The target was the transcriptional regulator MntR from Parachlamydiales: MKKKIHRAVPFIATRNHHLLEVAEDYVEIVQDLITAKGEARVCDIAEYLGVSHVTVIRAVERLKKKGYLTSQQHQPVTLTAEGEKLAAFCKKRHKFLLVYLMALGVPEDIAAIDVEGMEHHISQVTMEAFQKHLEFLQK

The starting nanobody, numbered sequentially along its chain, was: QLQLVESGGGLVQAGGSMRLSCAASGTSDFFSMGWHRQAPGKQRELVAKIIGVPTIYDDSVKGRFTISRDNTKNTVYLQMNSLKVEDTAVYYCAAKLSIRLPTLYWGQGTQVTVSS

Here is the predicted structure of the unmutated complex.
Amino acid sequence: MKKKIHRAVPFIATRNHHLLEVAEDYVEIVQDLITAKGEARVCDIAEYLGVSHVTVIRAVERLKKKGYLTSQQHQPVTLTAEGEKLAAFCKKRHKFLLVYLMALGVPEDIAAIDVEGMEHHISQVTMEAFQKHLEFLQK
Amino acid sequence: QLQLVESGGGLVQAGGSMRLSCAASGTSDFFSMGWHRQAPGKQRELVAKIIGVPTIYDDSVKGRFTISRDNTKNTVYLQMNSLKVEDTAVYYCAAKLSIRLPTLYWGQGTQVTVSS
Repeated sequence: MKKKIHRAVPFIATRNHHLLEVAEDYVEIVQDLITAKGEARVCDIAEYLGVSHVTVIRAVERLKKKGYLTSQQHQPVTLTAEGEKLAAFCKKRHKFLLVYLMALGVPEDIAAIDVEGMEHHISQVTMEAFQKHLEFLQK
Repeated sequence: QLQLVESGGGLVQAGGSMRLSCAASGTSDFFSMGWHRQAPGKQRELVAKIIGVPTIYDDSVKGRFTISRDNTKNTVYLQMNSLKVEDTAVYYCAAKLSIRLPTLYWGQGTQVTVSS
């Protein structure tokens, strides 16, 4: 079956979101692993993200170049100051969205799944609207 | 290391009250904290959980138990009122670090025995 050529603009935007998703997911999981286990090893990152060790190594190298992660050969992965800022932001956003969906009546387990699918794609304007709405609901 | 320490269990008469405490160390930044219990011969089951402001209770304890959190002491409490013999169990503090990590972290457990 021959594929038709698709317009690239929507797929380019989706691809750019996947790159940001990768950075956000990695900084958050590295922070959580350091807190829980004292260190973030490649094998633990691979396990929790459901990807191969090679995939993690490649992602870590890219995120080091972008200034979010640090690591030395055969050493655990750590966060830069910029990585810590991004992780803290993502963690707050993650929890807020879960609380918001639960306030709308979504059961916790379903809300957790939906937050994973949406959290990287919500604009700041939309987040501000959600925050105002949650405050109204808690009156 | 992340550590949870329960206190407050013991023996109490039916109709009585008891307050459990769970102090957390290693981080104050939990996604959720709560209580599970395990009665003899039964599976460990959720009793109450707190996620920021929202609280969730098992139906069998609604109106009798209240969960609360003191962030300044990094401690979660379970106030248990109108206790029944069937509330007899080992009560475990549990914490979840984040949505992404599925692992629950457990305390050592504290025995609650309700006598008739």

Every structure and every effect on binding described here was predicted by computer, and none was measured.

The first design put leucine in place of Phe31, a CDR1 residue that lay against the target's Lys95 and Leu98. It ranked better and was carried forward. Leucine kept both contacts, and new backbone hydrogen bonds formed elsewhere with the target's Thr35 and Lys91. The smaller side chain may have let the nanobody settle more comfortably.

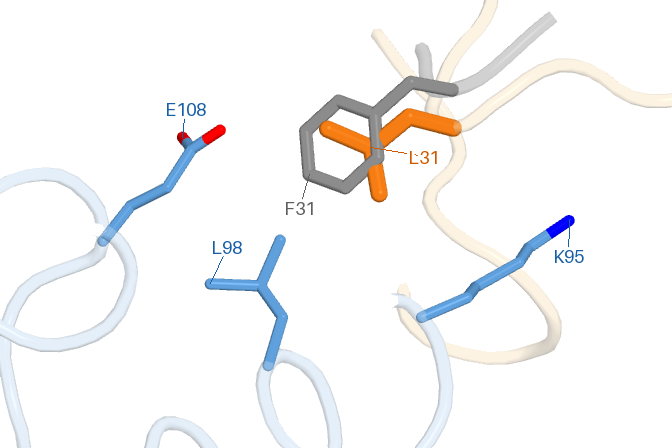
Leucine (orange) in place of Phe31 (gray), with target Lys95, Leu98 and Glu108 (blue). Here and below, any dashes link polar atoms that lie close in one sampled model; the text counts only contacts that most of the models share.

Next came leucine in place of Ile51 in CDR2 and aspartate in place of Ile99 in CDR3. Ile51 had touched the target's Met102 and Glu108, and Ile99 its His94, Ala112, Val115 and Glu116. The modelled interaction got stronger, and both substitutions were kept. Leu51 shifted to the target's Leu98, while Asp99 hydrogen-bonded to its His94. That bond plausibly helped, though this comparison could not separate the substitutions.

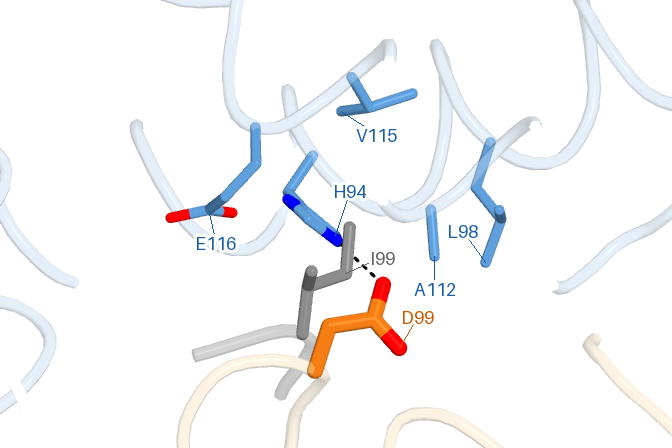
Aspartate in place of Ile99, with target His94, Ala112, Val115 and Glu116.

Aspartate in place of Leu31 was paired with methionine in place of Leu101 in CDR3. Leu31 had rested on the target's Lys95 and Leu98, and Leu101 on its Ile29, Asp32 and Tyr48. This design was predicted to bind far worse than the best design so far. Asp31 formed a salt bridge with the target's Lys91 but left its Leu98, and Met101 lost the target's Ile29. Either loss of hydrophobic contact could have been responsible.

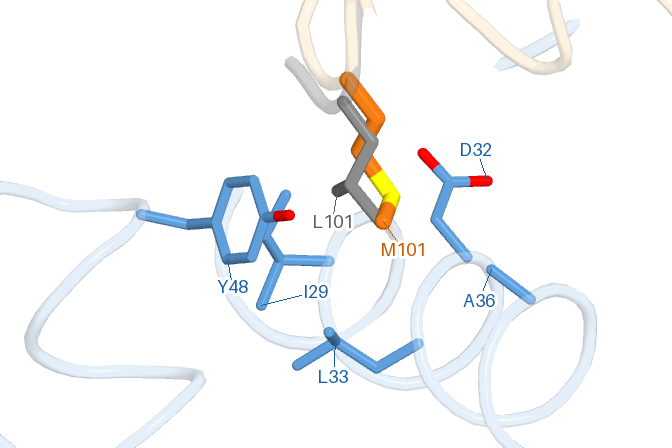
Methionine in place of Leu101, with target Ile29, Asp32 and Tyr48.

Another design combined glutamate in place of Leu51, which touched the target's Leu98, with phenylalanine in place of Ser98, a CDR3 residue hydrogen-bonded to the target's Asp32. It ranked far worse, and the nanobody could not be placed reliably. A charge beside a hydrophobic patch or a bulky ring at a small polar site may have been to blame.

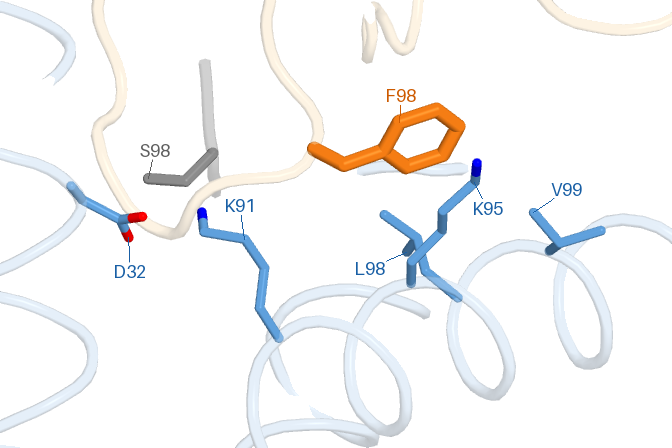
Phenylalanine in place of Ser98, with target Asp32, Lys91 and Lys95.

Glycine in place of Pro54 removed a CDR2 ring that leaned on the target's Val99. The ranking was essentially unchanged, and proline stayed. Glycine only grazed Val99, suggesting that proline's contact contributed little or that small shifts elsewhere made up for it.

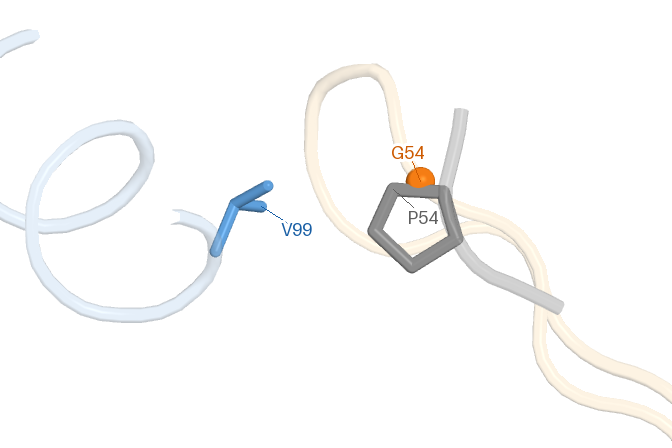
Glycine in place of Pro54, with target Val99.

Valine was then tried in place of Arg100, the CDR3 residue that formed salt bridges with the target's Asp25, Glu28, Glu116 and Glu119. The modelled interaction got much weaker, with no dependable binding position. A short, neutral side chain presumably could neither reach this acidic cluster nor balance its charge.

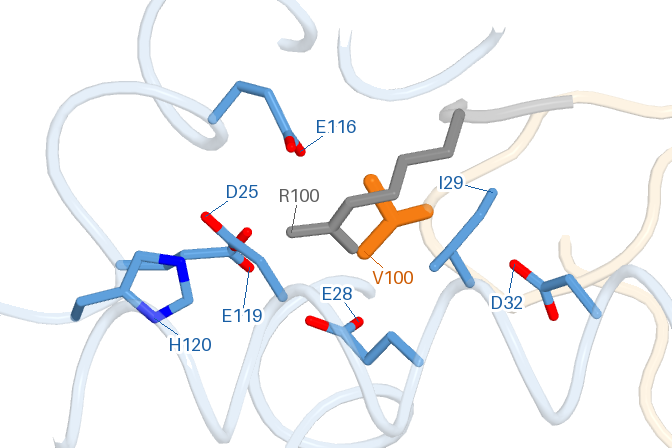
Valine in place of Arg100, overlaid on the earlier pose, with target Asp25, Glu28, Glu116 and Glu119.

Leucine in place of Gly52 added a side chain where CDR2 had only brushed the target's Lys95. The design ranked far worse. Leu52 reached the target's Lys95 and Val99, but the nanobody's Leu2 lost contact with the target's Thr35. The extra bulk may have nudged the whole binder out of position.

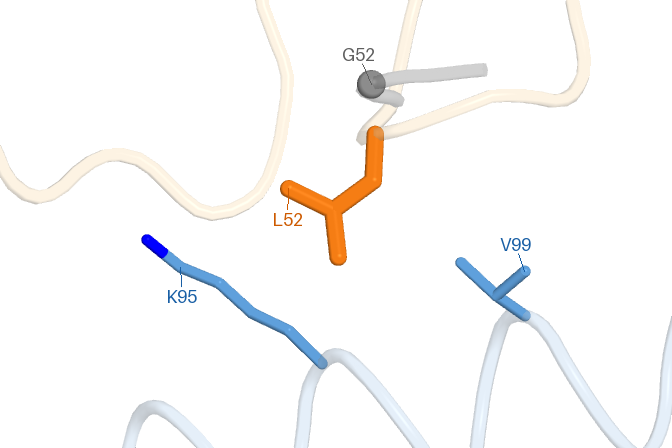
Leucine in place of Gly52, with target Lys95 and Val99.

In CDR3, glutamine went in place of Leu97, which sat against the target's Asp32 and Thr35. The nanobody was predicted to bind far worse, and its placement became uncertain. A polar amide was probably a poor substitute for leucine's nonpolar surface against this helix.

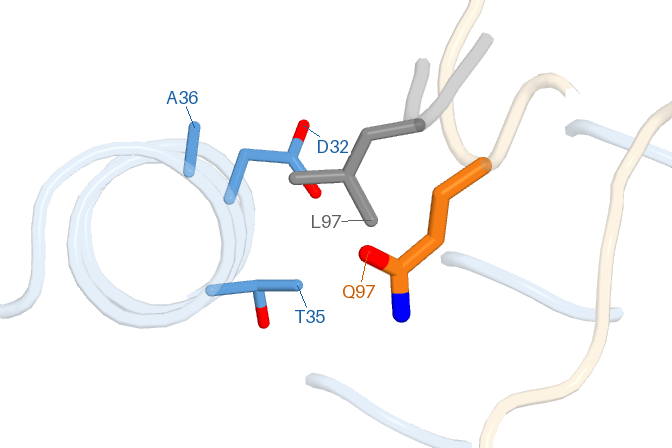
Glutamine in place of Leu97, with target Asp32, Thr35 and Ala36.

Phenylalanine in place of Leu31 restored the starting residue where leucine touched the target's Lys95 and Leu98. The modelled interaction became much weaker. Phe31 met Leu98 and made a backbone hydrogen bond with Lys95, but the nanobody's Leu51 lost its contact, and its Asp99 came close to the target's similarly charged Glu116. The ring appeared to disturb the fit of neighbouring loops.

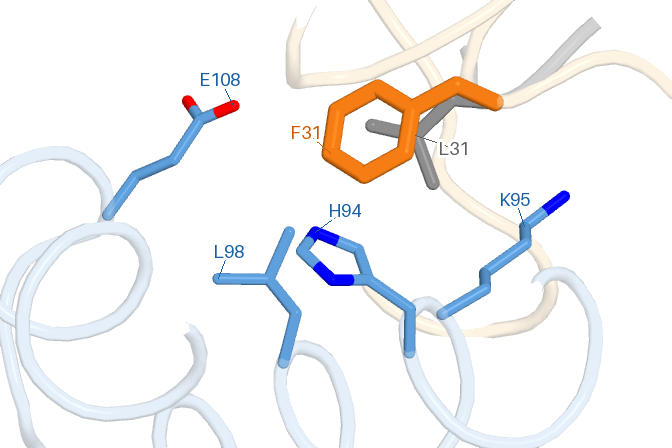
Phenylalanine in place of Leu31, with target His94, Lys95 and Leu98.

Isoleucine in place of Leu51, which lay on the target's Leu98, also restored a starting residue. This design ranked better and became the best design so far. Ile51 regained the target's Met102 and Glu108, while the nanobody's Leu31 picked up the target's His94. Branching nearer the backbone seemed to suit this site. The result also showed that the earlier paired gain had come from Asp99.

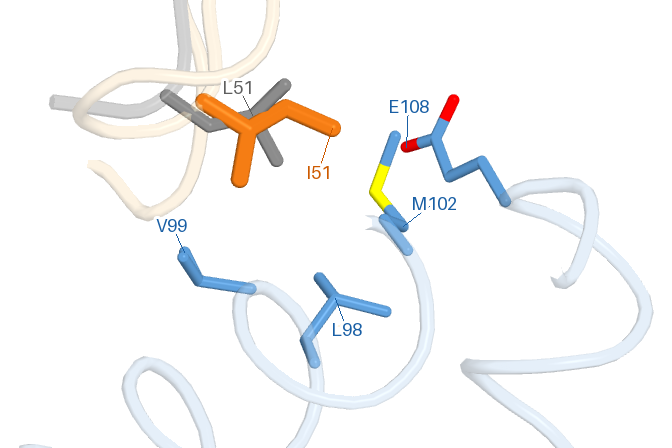
Isoleucine in place of Leu51, with target Leu98, Met102 and Glu108.

The following design had serine in place of Asp99, which both pressed against and hydrogen-bonded to the target's His94. It was predicted to bind worse. Serine kept the hydrogen bond, but neither it nor the nanobody's Leu31 packed against the histidine. Aspartate's size or charge therefore probably mattered beyond the bond itself.

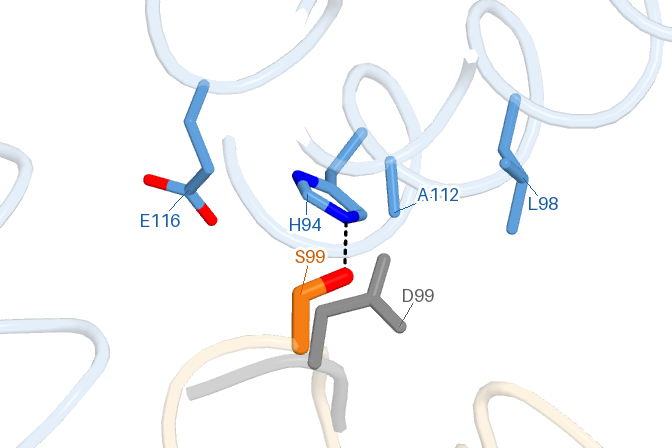
Serine in place of Asp99, with target His94, Leu98, Ala112 and Glu116.

Lysine in place of Ile51 brought a positive charge to the position touching the target's Met102 and Glu108. The design ranked far worse. Lysine kept both contacts and formed a salt bridge with Glu108, yet the nanobody's Leu2, Leu31 and Pro54 all lost packing. The charge pair apparently did not repay the cost of fitting a long, charged chain beside hydrophobic residues.

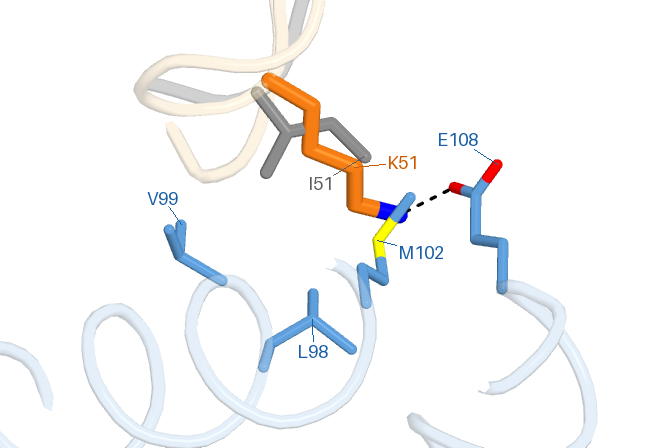
Lysine in place of Ile51, with target Leu98, Val99, Met102 and Glu108.

In CDR1, asparagine in place of Asp29 came together with tyrosine in place of Leu31. Asp29 had touched the target's Lys91, and Leu31 its His94, Lys95 and Leu98. A much weaker modelled interaction followed. Asn29 found no lasting partner, while Tyr31 kept only Leu98 of the former contacts and hydrogen-bonded to the target's Glu108. This echoed the result with phenylalanine, although losing Asp29 may also have counted.

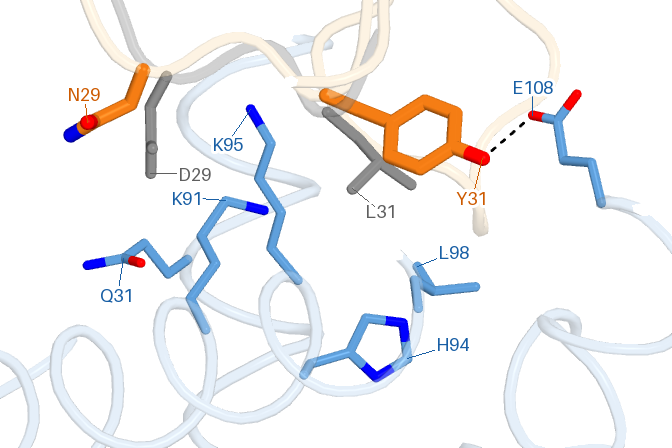
Tyrosine in place of Leu31 and asparagine in place of Asp29, with target Lys91, Lys95, Leu98 and Glu108.

Glutamate was tried in place of Leu97, which contacted the target's Asp32 and Thr35 and made a backbone hydrogen bond with its Lys91. The design was predicted to bind far worse and had no reliable pose. As with glutamine, lost nonpolar packing was the likely cause, perhaps compounded by repulsion from Asp32.

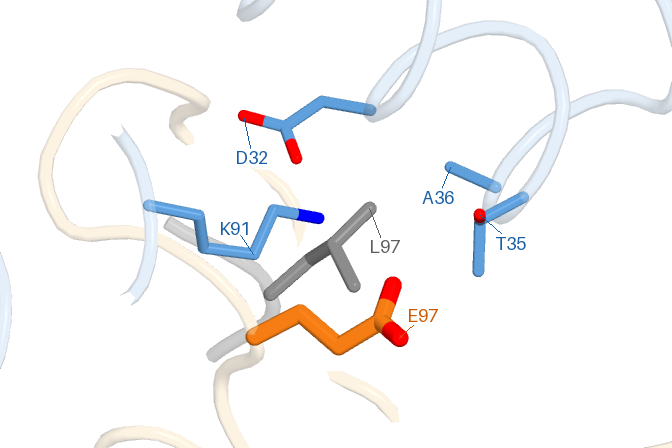
Glutamate in place of Leu97, with target Asp32, Thr35 and Lys91.

Leucine went in place of Pro54, which by then touched the target's Val99 and Met102. The modelled interaction grew stronger, and the substitution was kept. Leu54 held the same partners, the neighbouring Val53 reached the target's Gln138, and the nanobody's Phe30 regained a backbone hydrogen bond with the target's Lys95. Since glycine had made no clear difference, the gain probably came from a larger hydrophobic side chain more than from removing proline's rigidity.

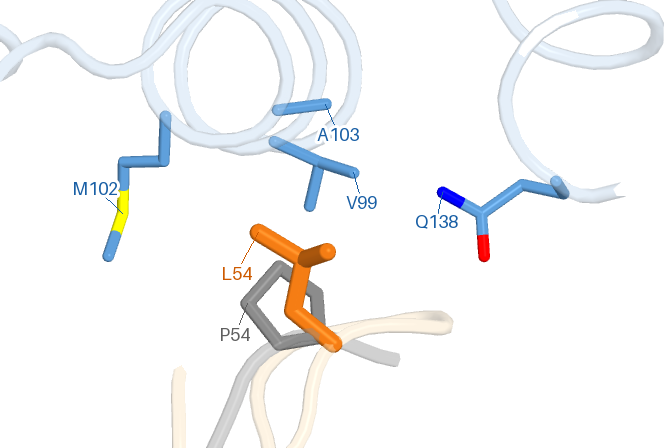
Leucine in place of Pro54, with target Val99, Met102, Ala103 and Gln138.

Glutamate in place of Arg100 reversed the charge of a residue that touched the target's Ile29 and formed salt bridges with its Asp25 and Glu116. It ranked far worse, leaving the arrangement of the complex uncertain. Together with the valine result, this suggested that the acidic cluster needed a long, positive partner.

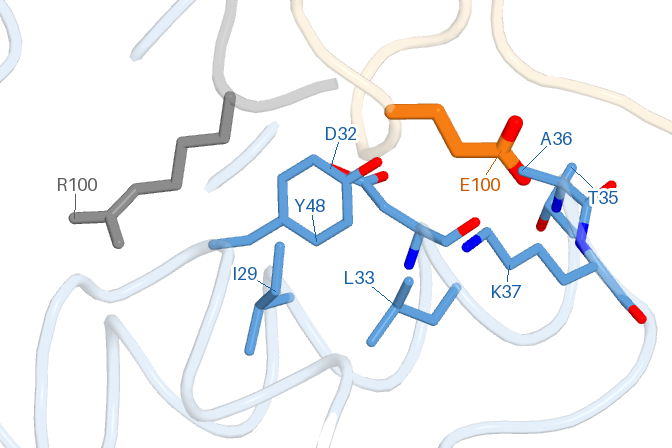
Glutamate in place of Arg100, overlaid on the earlier pose, with target Ile29, Asp32 and Tyr48.

The best design overall carried leucine in place of Phe31, leucine in place of Pro54 and aspartate in place of Ile99. It ranked far better than the start and had a confidently predicted interface.

Its sequence was: QLQLVESGGGLVQAGGSMRLSCAASGTSDFLSMGWHRQAPGKQRELVAKIIGVLTIYDDSVKGRFTISRDNTKNTVYLQMNSLKVEDTAVYYCAAKLSDRLPTLYWGQGTQVTVSS

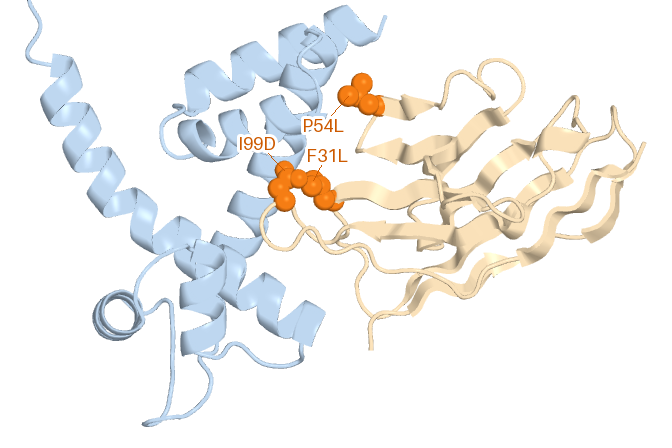
The final complex, with the target pale blue, the nanobody pale orange and side chains that differ from the start as orange spheres.

For this helical face of MntR, the predictions favored a CDR3 with Arg100 facing the target's acidic Asp25 and Glu116, Asp99 bonding to its His94, and nonpolar Leu97 against its Asp32 and Thr35. Across the target's Leu98, Val99 and Met102, they favored aliphatic binder side chains: leucine at 31, isoleucine at 51 and leucine at 54. The binder's Asp29, Ser98 and Leu101 seemed worth keeping, though each was changed only alongside another residue. The predictions argued against an aromatic ring at 31, lysine at 51, bulk at 52, polar side chains at 97 and loss of the positive charge at 100. They also disfavored designs that gained a salt bridge while giving up hydrophobic packing.